A minibinder against a Bacteroidales sulfotransferase family protein

The starting design is a 68-residue helical minibinder that rests mainly its third and fourth helices against a sulfotransferase family protein from a Bacteroidales bacterium. Structures and outcomes here all come from computation, and none has been measured.

Target sequence, possibly a single domain: MRCFIFGTGRCGTVAIAQAFKNAINYTVANESLCSLLEYPDNHIEVNPQLRLRMDELVQKYPDAIFVWLKRNTKAVEKSYANLDNKMWIEAWWSFNNKIRPTENTAAAVIAVRNIEKMCEDAWKTIKNKKCRSIKMDIDFIKNDFINLWNTLGCEGDLKSAINSLKVPVNTTAERNKY

Starting binder: SLKEKVANAKTVEEFKELSLEYIKKEGGFLGFFLFEMLFILAKAKPENKDQVLKSLKKQVMKQIEKEQ

Predicted complex (target, then binder):
């Protein structure tokens, strides 16, 4: 079985991928370099950019489970606003406003609006194809994670997987080191 | 139009140049969409870039049609 987890980014994707690596019967990747959308059987792909190619993905893998990993919009905006990555910020100012924002907060709001619209479009594509689909909430991550683990039939150390969700990874501070 | 030129770009280099021009001059949701496409294309292995470009151009055309 294949599982595809998408979202806005800055929504816990790295942490979820690390947790699922405790499943011994699955290969798990976070943002793999497979640009051709070629994934092995029994694979979990955590990749926010799948939102842009969902049409193609649902056609290739109609029997997969598709997961939208959600986070509160303001929390996502705050996380993006604290990133020190000029390429992301400069790209994010373009939606409905051709004037470059002077502050990261304004740029992050515009970017997150665009990214959430892409997630909504991807979700509509999944629903229109009648694929198996799950929304997962970072604020209730433990219960949602356990449910997905069981739905996928994961075999492995569930306790270790849950414990790895309690340790922050890919924090804004860690991202800004690079 | 510039968006039609992007959708009909024949090389990775041409697509990148036209997309960056669109992002600067027009912006908007399609501009942001193109930026994300450039990110995908940049991460593709060299031997796969032409096939990835063909796929991304199809997605760009679909997005243009949705915005009409």
């Amino acid at each position: 079985m294949r599982c595809f987890i998408f979202g806005t980014g800055r929504c816990g994707t790295v942490a979820i991928a690390q947790a699922f690596k405790n499943a011994i019967n699955y290969t798990v990747a976070n943002e793999s370099l497979c640009s051709l959308l070629e994934y092995p059987d029994n694979h979990i792909e955590v990749n926010p950019q799948l939102r842009l190619r969902m049409d193609e993905l649902v056609q290739k893998y109609p029997d997969a489970i598709f997961v939208w990993l959600k986070r509160n919009t303001k929390a996502v905006e705050k996380s993006y606003a604290n990133l020190d990555n000029k390429m992301w910020i400069e790209a994010w100012w373009s939606f409905n406003n051709k004037i470059r924002p002077t502050e990261n907060t304004a740029a992050a709001v515009i970017a997150v609006r665009n990214i959430e619209k892409m997630c909504e479009d991807a979700w509509k594509t999944i629903k229109n194809k009648k694929c198996r689909s799950i929304k997962m909430d970072i604020d209730f991550i433990k219960n949602d994670f356990i449910n997905l683990w069981n739905t996928l039939g994961c075999e492995g150390d569930l306790k270790s997987a849950i414990n790895s969700l309690k340790v922050p990874v890919n924090t804004t501070a860690e991202r800004n080191k690079y | 139009s510039l968006k039609e030129k992007v959708a009909n770009a024949k090389t990775v280099e041409e697509f990148k140049e036209l997309s960056l021009e669109y992002i600067k001059k027009e912006g908007g949701f399609l501009g942001f969409f193109l930026f994300e496409m450039l990110f995908i294309l940049a991460k593709a292995k060299p031997e796969n870039k032409d096939q990835v470009l063909k796929s991304l151009k199809k997605q760009v055309m679909k997005q243009i049609e949705k915005e009409q």

The binder's third helix lays Phe29, Phe32 and Phe33 on a largely hydrophobic patch around the target's Met118, while its Glu36 pairs with target Arg51. The fourth helix runs past the target's Ser35 and Leu36, and its Lys62 and Lys66 form salt bridges with target Asp55 and Asp121. All mutations below are in the binder.

We begin with F33R, replacing a ring that packs on the target's Leu52 and Met118. Once it is in place, the binder is predicted to bind far more loosely. No reliable pose emerges, probably because a charge is costly to bury between these greasy side chains.

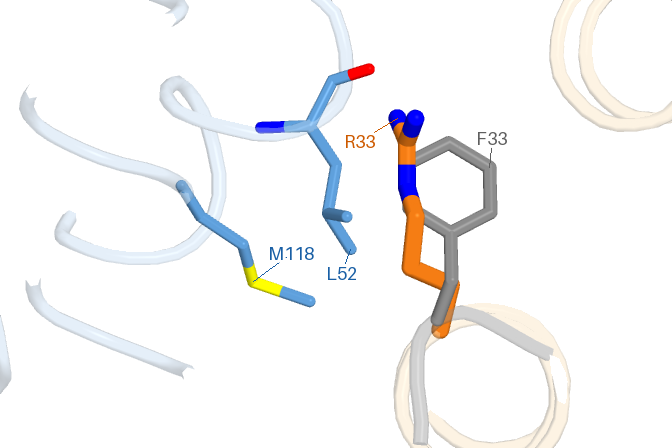
F33R beside target Leu52 and Met118, with the old side chain gray, the new one orange and target residues blue. Dashes in these pictures mark polar contacts in a single prediction; the text counts only contacts that most of the models share.

The next step combines I40A and L56M. Ile40 rests on target Leu52, and Leu56 only grazes target Arg53. The pair leaves the predicted hold much looser than that of the running best, with no convincing placement. Alanine may give up useful packing, but the two effects cannot be separated.

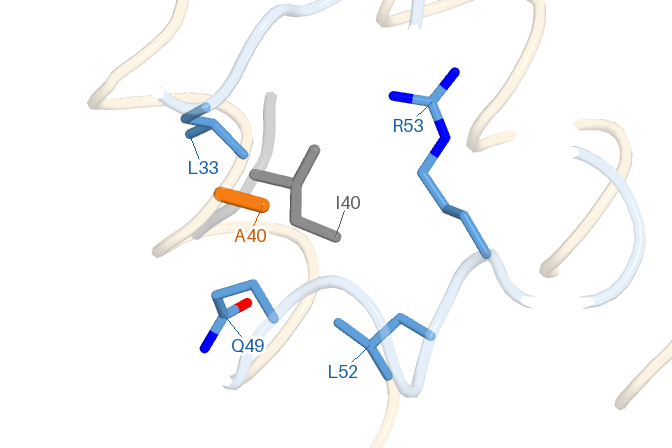
I40A with target Leu33, Gln49, Leu52 and Arg53.

F32Y comes with L56W. Phe32 sits among the target's Ala91, Trp92, Ala111, Asn114, Ile115 and Met118, while Leu56 skims target Arg53. Computed affinity falls steeply, and the pose becomes uncertain. A buried hydroxyl or a bulky indole could each be responsible.

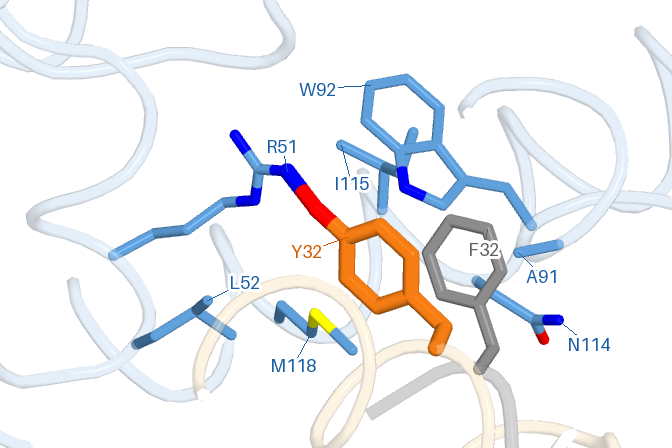
F32Y with target Ala91, Trp92, Asn114, Ile115 and Met118.

G28P alters the loop before the third helix, where Gly28 makes a backbone hydrogen bond with target Ser94. This variant is dropped, as it is predicted to bind far worse. It has no dependable pose. Proline lacks an amide hydrogen and restricts the backbone, either of which could upset this close approach.

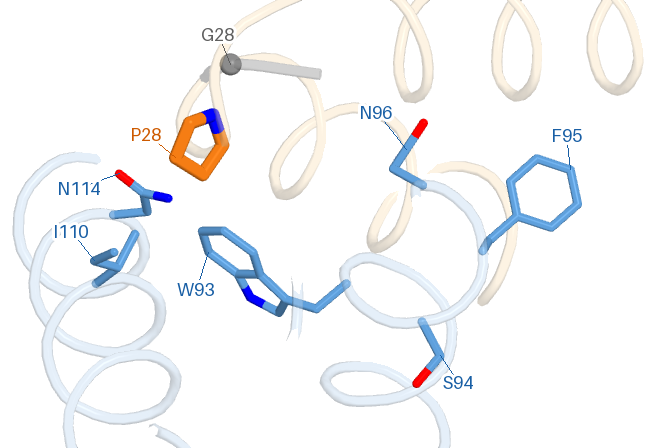
G28P with target Ser94, Phe95 and Asn96.

With F32M we return to the ring in the pocket by target Trp92 and Met118. Here the prediction is better binding, and the variant becomes the running best. Methionine keeps the pocket contacts apart from Ala91, and the binder's Phe35 picks up target Trp88. A flexible hydrophobic chain probably lets the helix settle more comfortably.

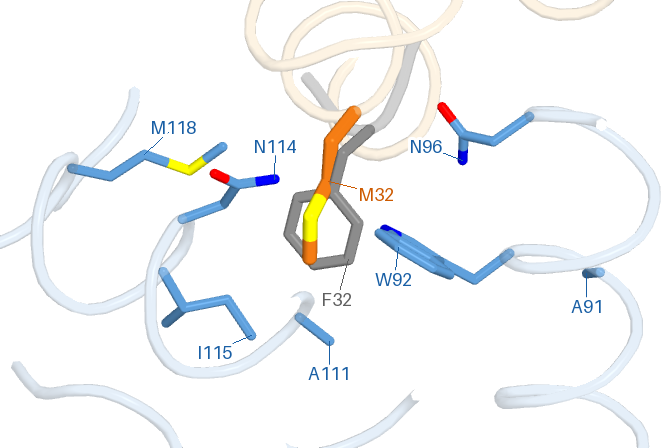
F32M with target Trp92, Ala111, Asn114, Ile115 and Met118.

E36R changes a glutamate that hydrogen-bonds to target Gln49, pairs with Arg51 and packs on Leu52 and Trp88. Once it is made, the modelled binding is much looser, with no trustworthy pose. The likely trouble is a positive charge facing the target's own arginine.

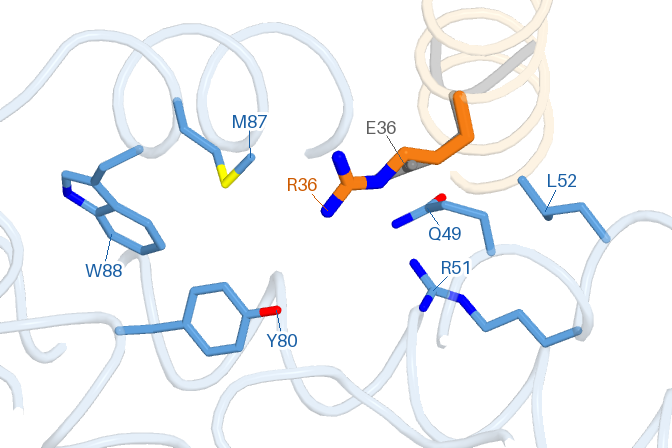
E36R with target Gln49, Arg51, Leu52 and Trp88.

E26Y and F29E are tried together. Glu26, in the second helix, hardly reaches target Lys98, whereas Phe29 lies on the target's Asn114, Lys117 and Met118. They leave the predicted grip far weaker, and the binder cannot be placed with confidence. Losing the ring is the more obvious suspect, though this step does not isolate it.

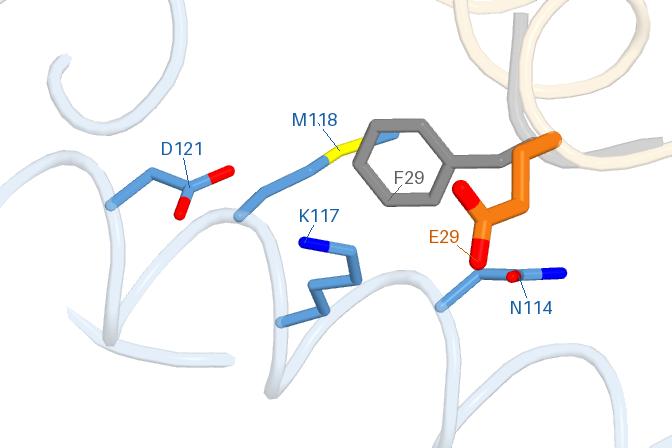
F29E with target Asn114, Lys117, Met118 and Asp121.

F29R replaces that same ring on its own. Predicted affinity drops sharply relative to the running best, again without a reliable pose. Since variants with either charge here fare badly, the site probably wants a hydrophobic cover for target Met118 and the stem of Lys117.

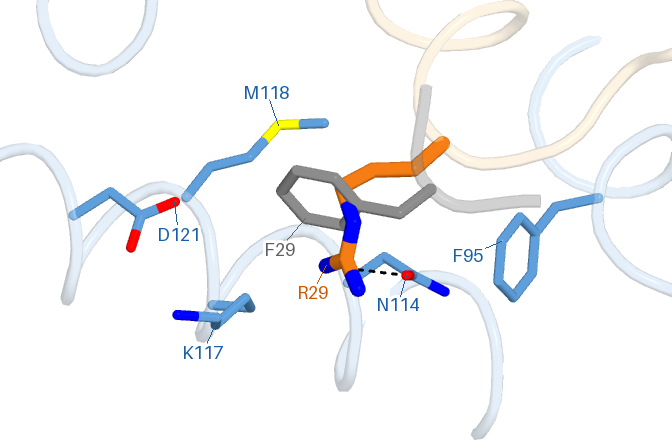
F29R with target Asn114, Lys117, Met118 and Asp121.

The following step pairs F39M with V52T. Phe39 packs on target Gln49, and Val52 on target Ser35. This variant is predicted to bind better, and both mutations are kept. Met39 only brushes Gln49, Thr52 stays on Ser35, and the binder's Ile40 gains target Cys34. Threonine offers valine's shape with a hydroxyl, which may suit a serine neighbour, but neither mutation can claim the gain alone.

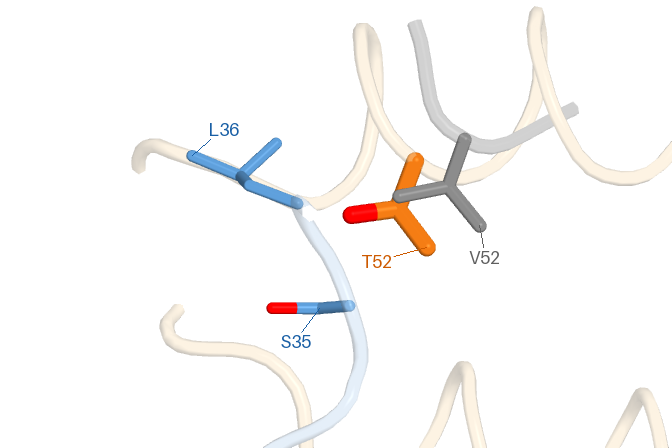
V52T with target Ser35 and Leu36.

E36H revisits the glutamate, which now touches target Trp92 as well as Gln49, Arg51 and Leu52. In this case the binder is expected to bind worse. His36 retains only the packing on Leu52, although binder Gln59 gains target Glu56. Taken with E36R, this suggests that the acid's salt bridge and hydrogen bond are worth keeping.

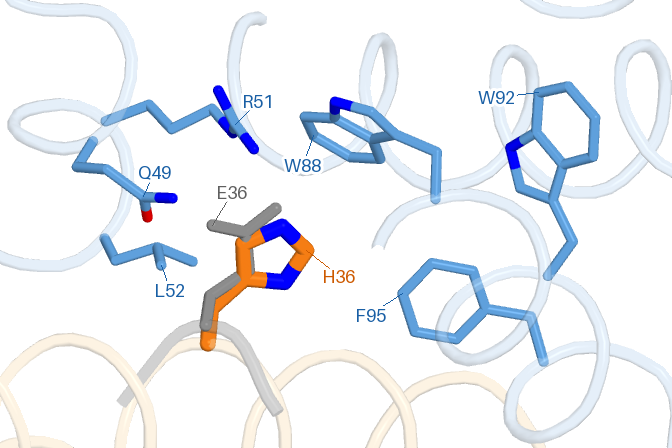
E36H with target Gln49, Arg51, Leu52 and Trp92.

T52Y swaps the threonine lying against target Ser35 for an aromatic ring. With it in place, the binder is predicted to hold on far more loosely. No credible pose is found, presumably because there is too little room beside this target loop.

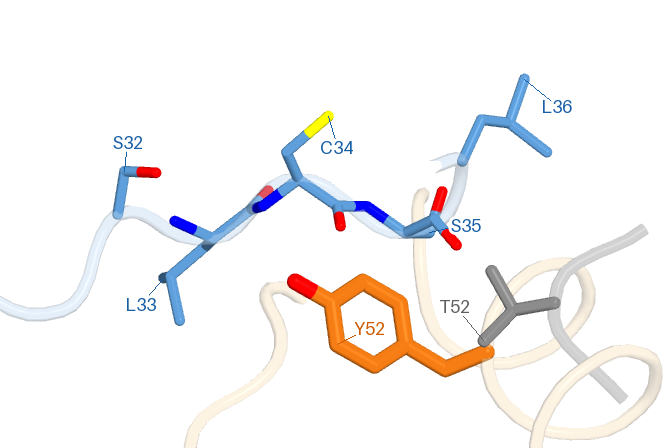
T52Y with target Leu33, Cys34, Ser35 and Leu36.

T52I puts a branched hydrocarbon at the same Ser35 contact. It leaves the computed hold looser than that of the running best. Ile52 reaches both Ser35 and Leu36 on the target, but the pose shifts and binder Ile40 loses target Cys34. Even modest extra bulk seems to displace the binder.

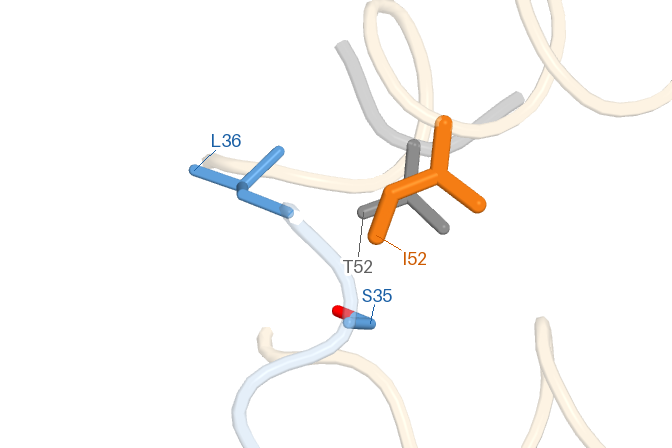
T52I with target Ser35 and Leu36.

T52Q offers target Ser35 a longer polar partner than threonine. Modelled affinity decreases greatly. Gln52 still packs on Ser35, and binder Met32 and Glu67 gain target Phe95 and Lys117, respectively. However, binder Ile40 loses target Cys34, and binder Lys62 loses its salt bridge to target Asp55. Every replacement larger than threonine has done worse, so size appears to be the constraint.

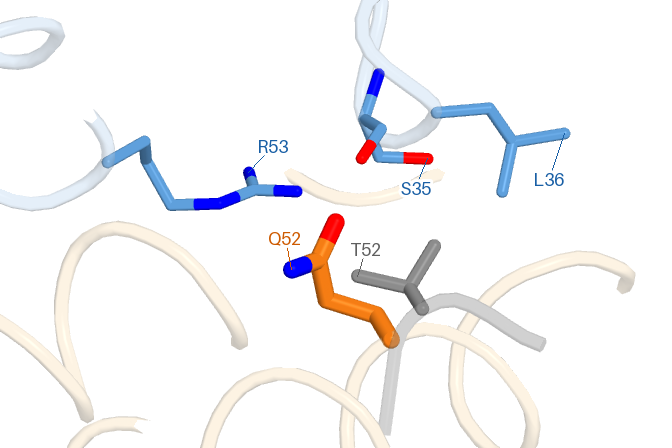
T52Q with target Ser35, Leu36 and Arg53.

F29V and M32K go in together. Phe29 covers target Asn114, Lys117 and Met118, and Met32 now packs on target Trp92, Ala111 and Asn114. The variant is set aside, with far worse predicted binding and no secure pose. A smaller cover and a charge in the pocket could both hurt, and their shares are unknown.

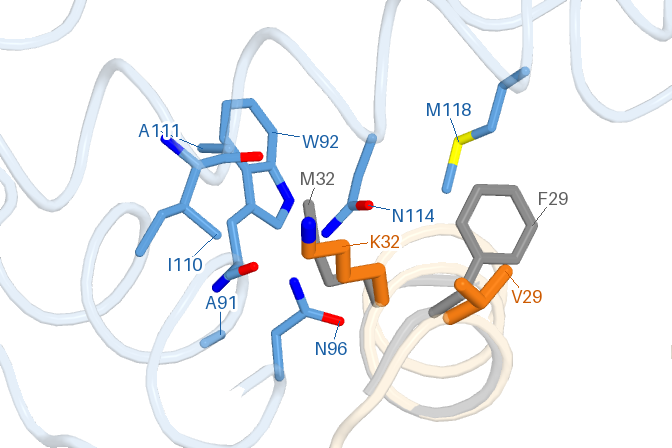
M32K and F29V laid onto the earlier design's pose, with target Trp92, Ala111, Asn114 and Met118.

G28Y adds a side chain to the loop glycine, which at this point only grazes target Phe95 and Asn96. The prediction is much worse binding. Tyr28 does pack on the target's Trp92, Phe95 and Ile110, but binder Ile40 comes away from target Leu52 and Arg53. As with proline, replacing glycine probably disturbs how the third helix seats.

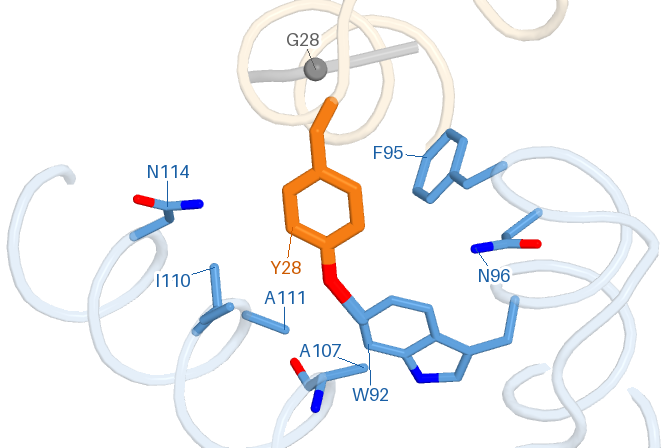
G28Y with target Trp92, Phe95, Asn96 and Ile110.

N48D changes an asparagine in the fourth helix that rests on target Leu36. Once it is introduced, the binder is predicted to bind more tightly, and it is carried forward. Asp48 still packs on Leu36, and binder Thr52 now hydrogen-bonds to target Ser35. Binder Gln59 gains target Arg53, while Ile40 trades target Cys34 and Leu52 for Gln49. A small reseating may be the benefit, though the contacts do not explain why the charge helps.

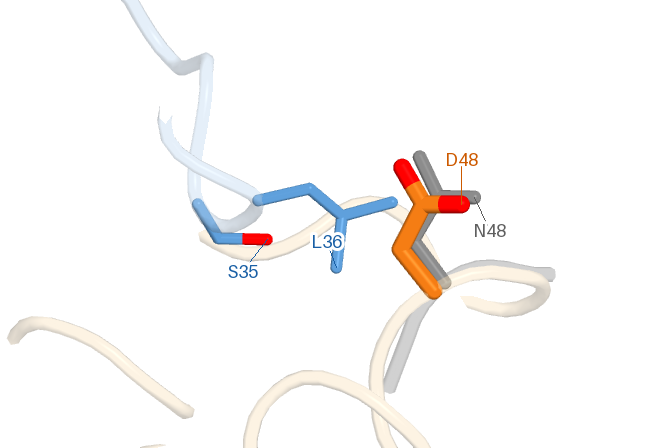
N48D with target Ser35 and Leu36.

The best design overall therefore carries F32M, F39M, N48D and V52T. It is predicted to bind far better than the start, with a confidently modelled interface.

Final binder: SLKEKVANAKTVEEFKELSLEYIKKEGGFLGMFLFEMLMILAKAKPEDKDQTLKSLKKQVMKQIEKEQ

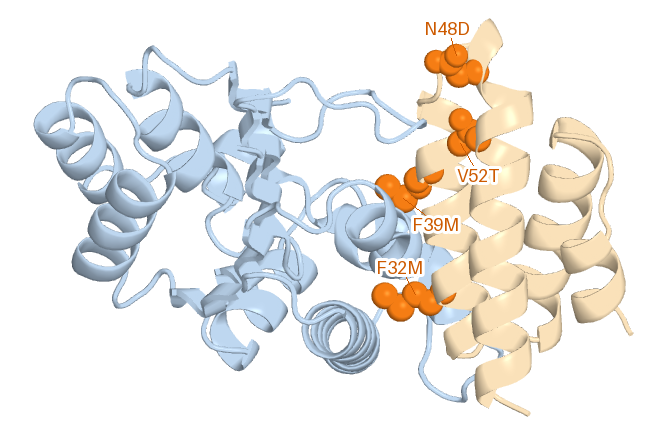
The final complex, with the target pale blue, the binder pale orange and the side chains that differ from the start as orange spheres.

For this target, the predictions favor hydrophobic side chains on the binder's third helix: phenylalanine at 29 and 33 over target Met118, and methionine at 32 in the pocket by target Trp92. They favor glutamate at 36 facing target Arg51, and glycine at 28. Binder Phe35 and Met39 end up on target Trp88, and Ile40 on target Gln49 and Arg53, though none is tested alone.

On the fourth helix, they favor aspartate at 48 and a small residue such as threonine at 52, beside target Leu36 and Ser35. Binder Ser55, Lys62 and Lys66 supply hydrogen bonds and salt bridges throughout or at the finish, but are never varied. The predictions argue against charges in the hydrophobic patch, loss of the acid at 36, and added bulk at 28 or 52, where a new local contact can come at the expense of the fit elsewhere.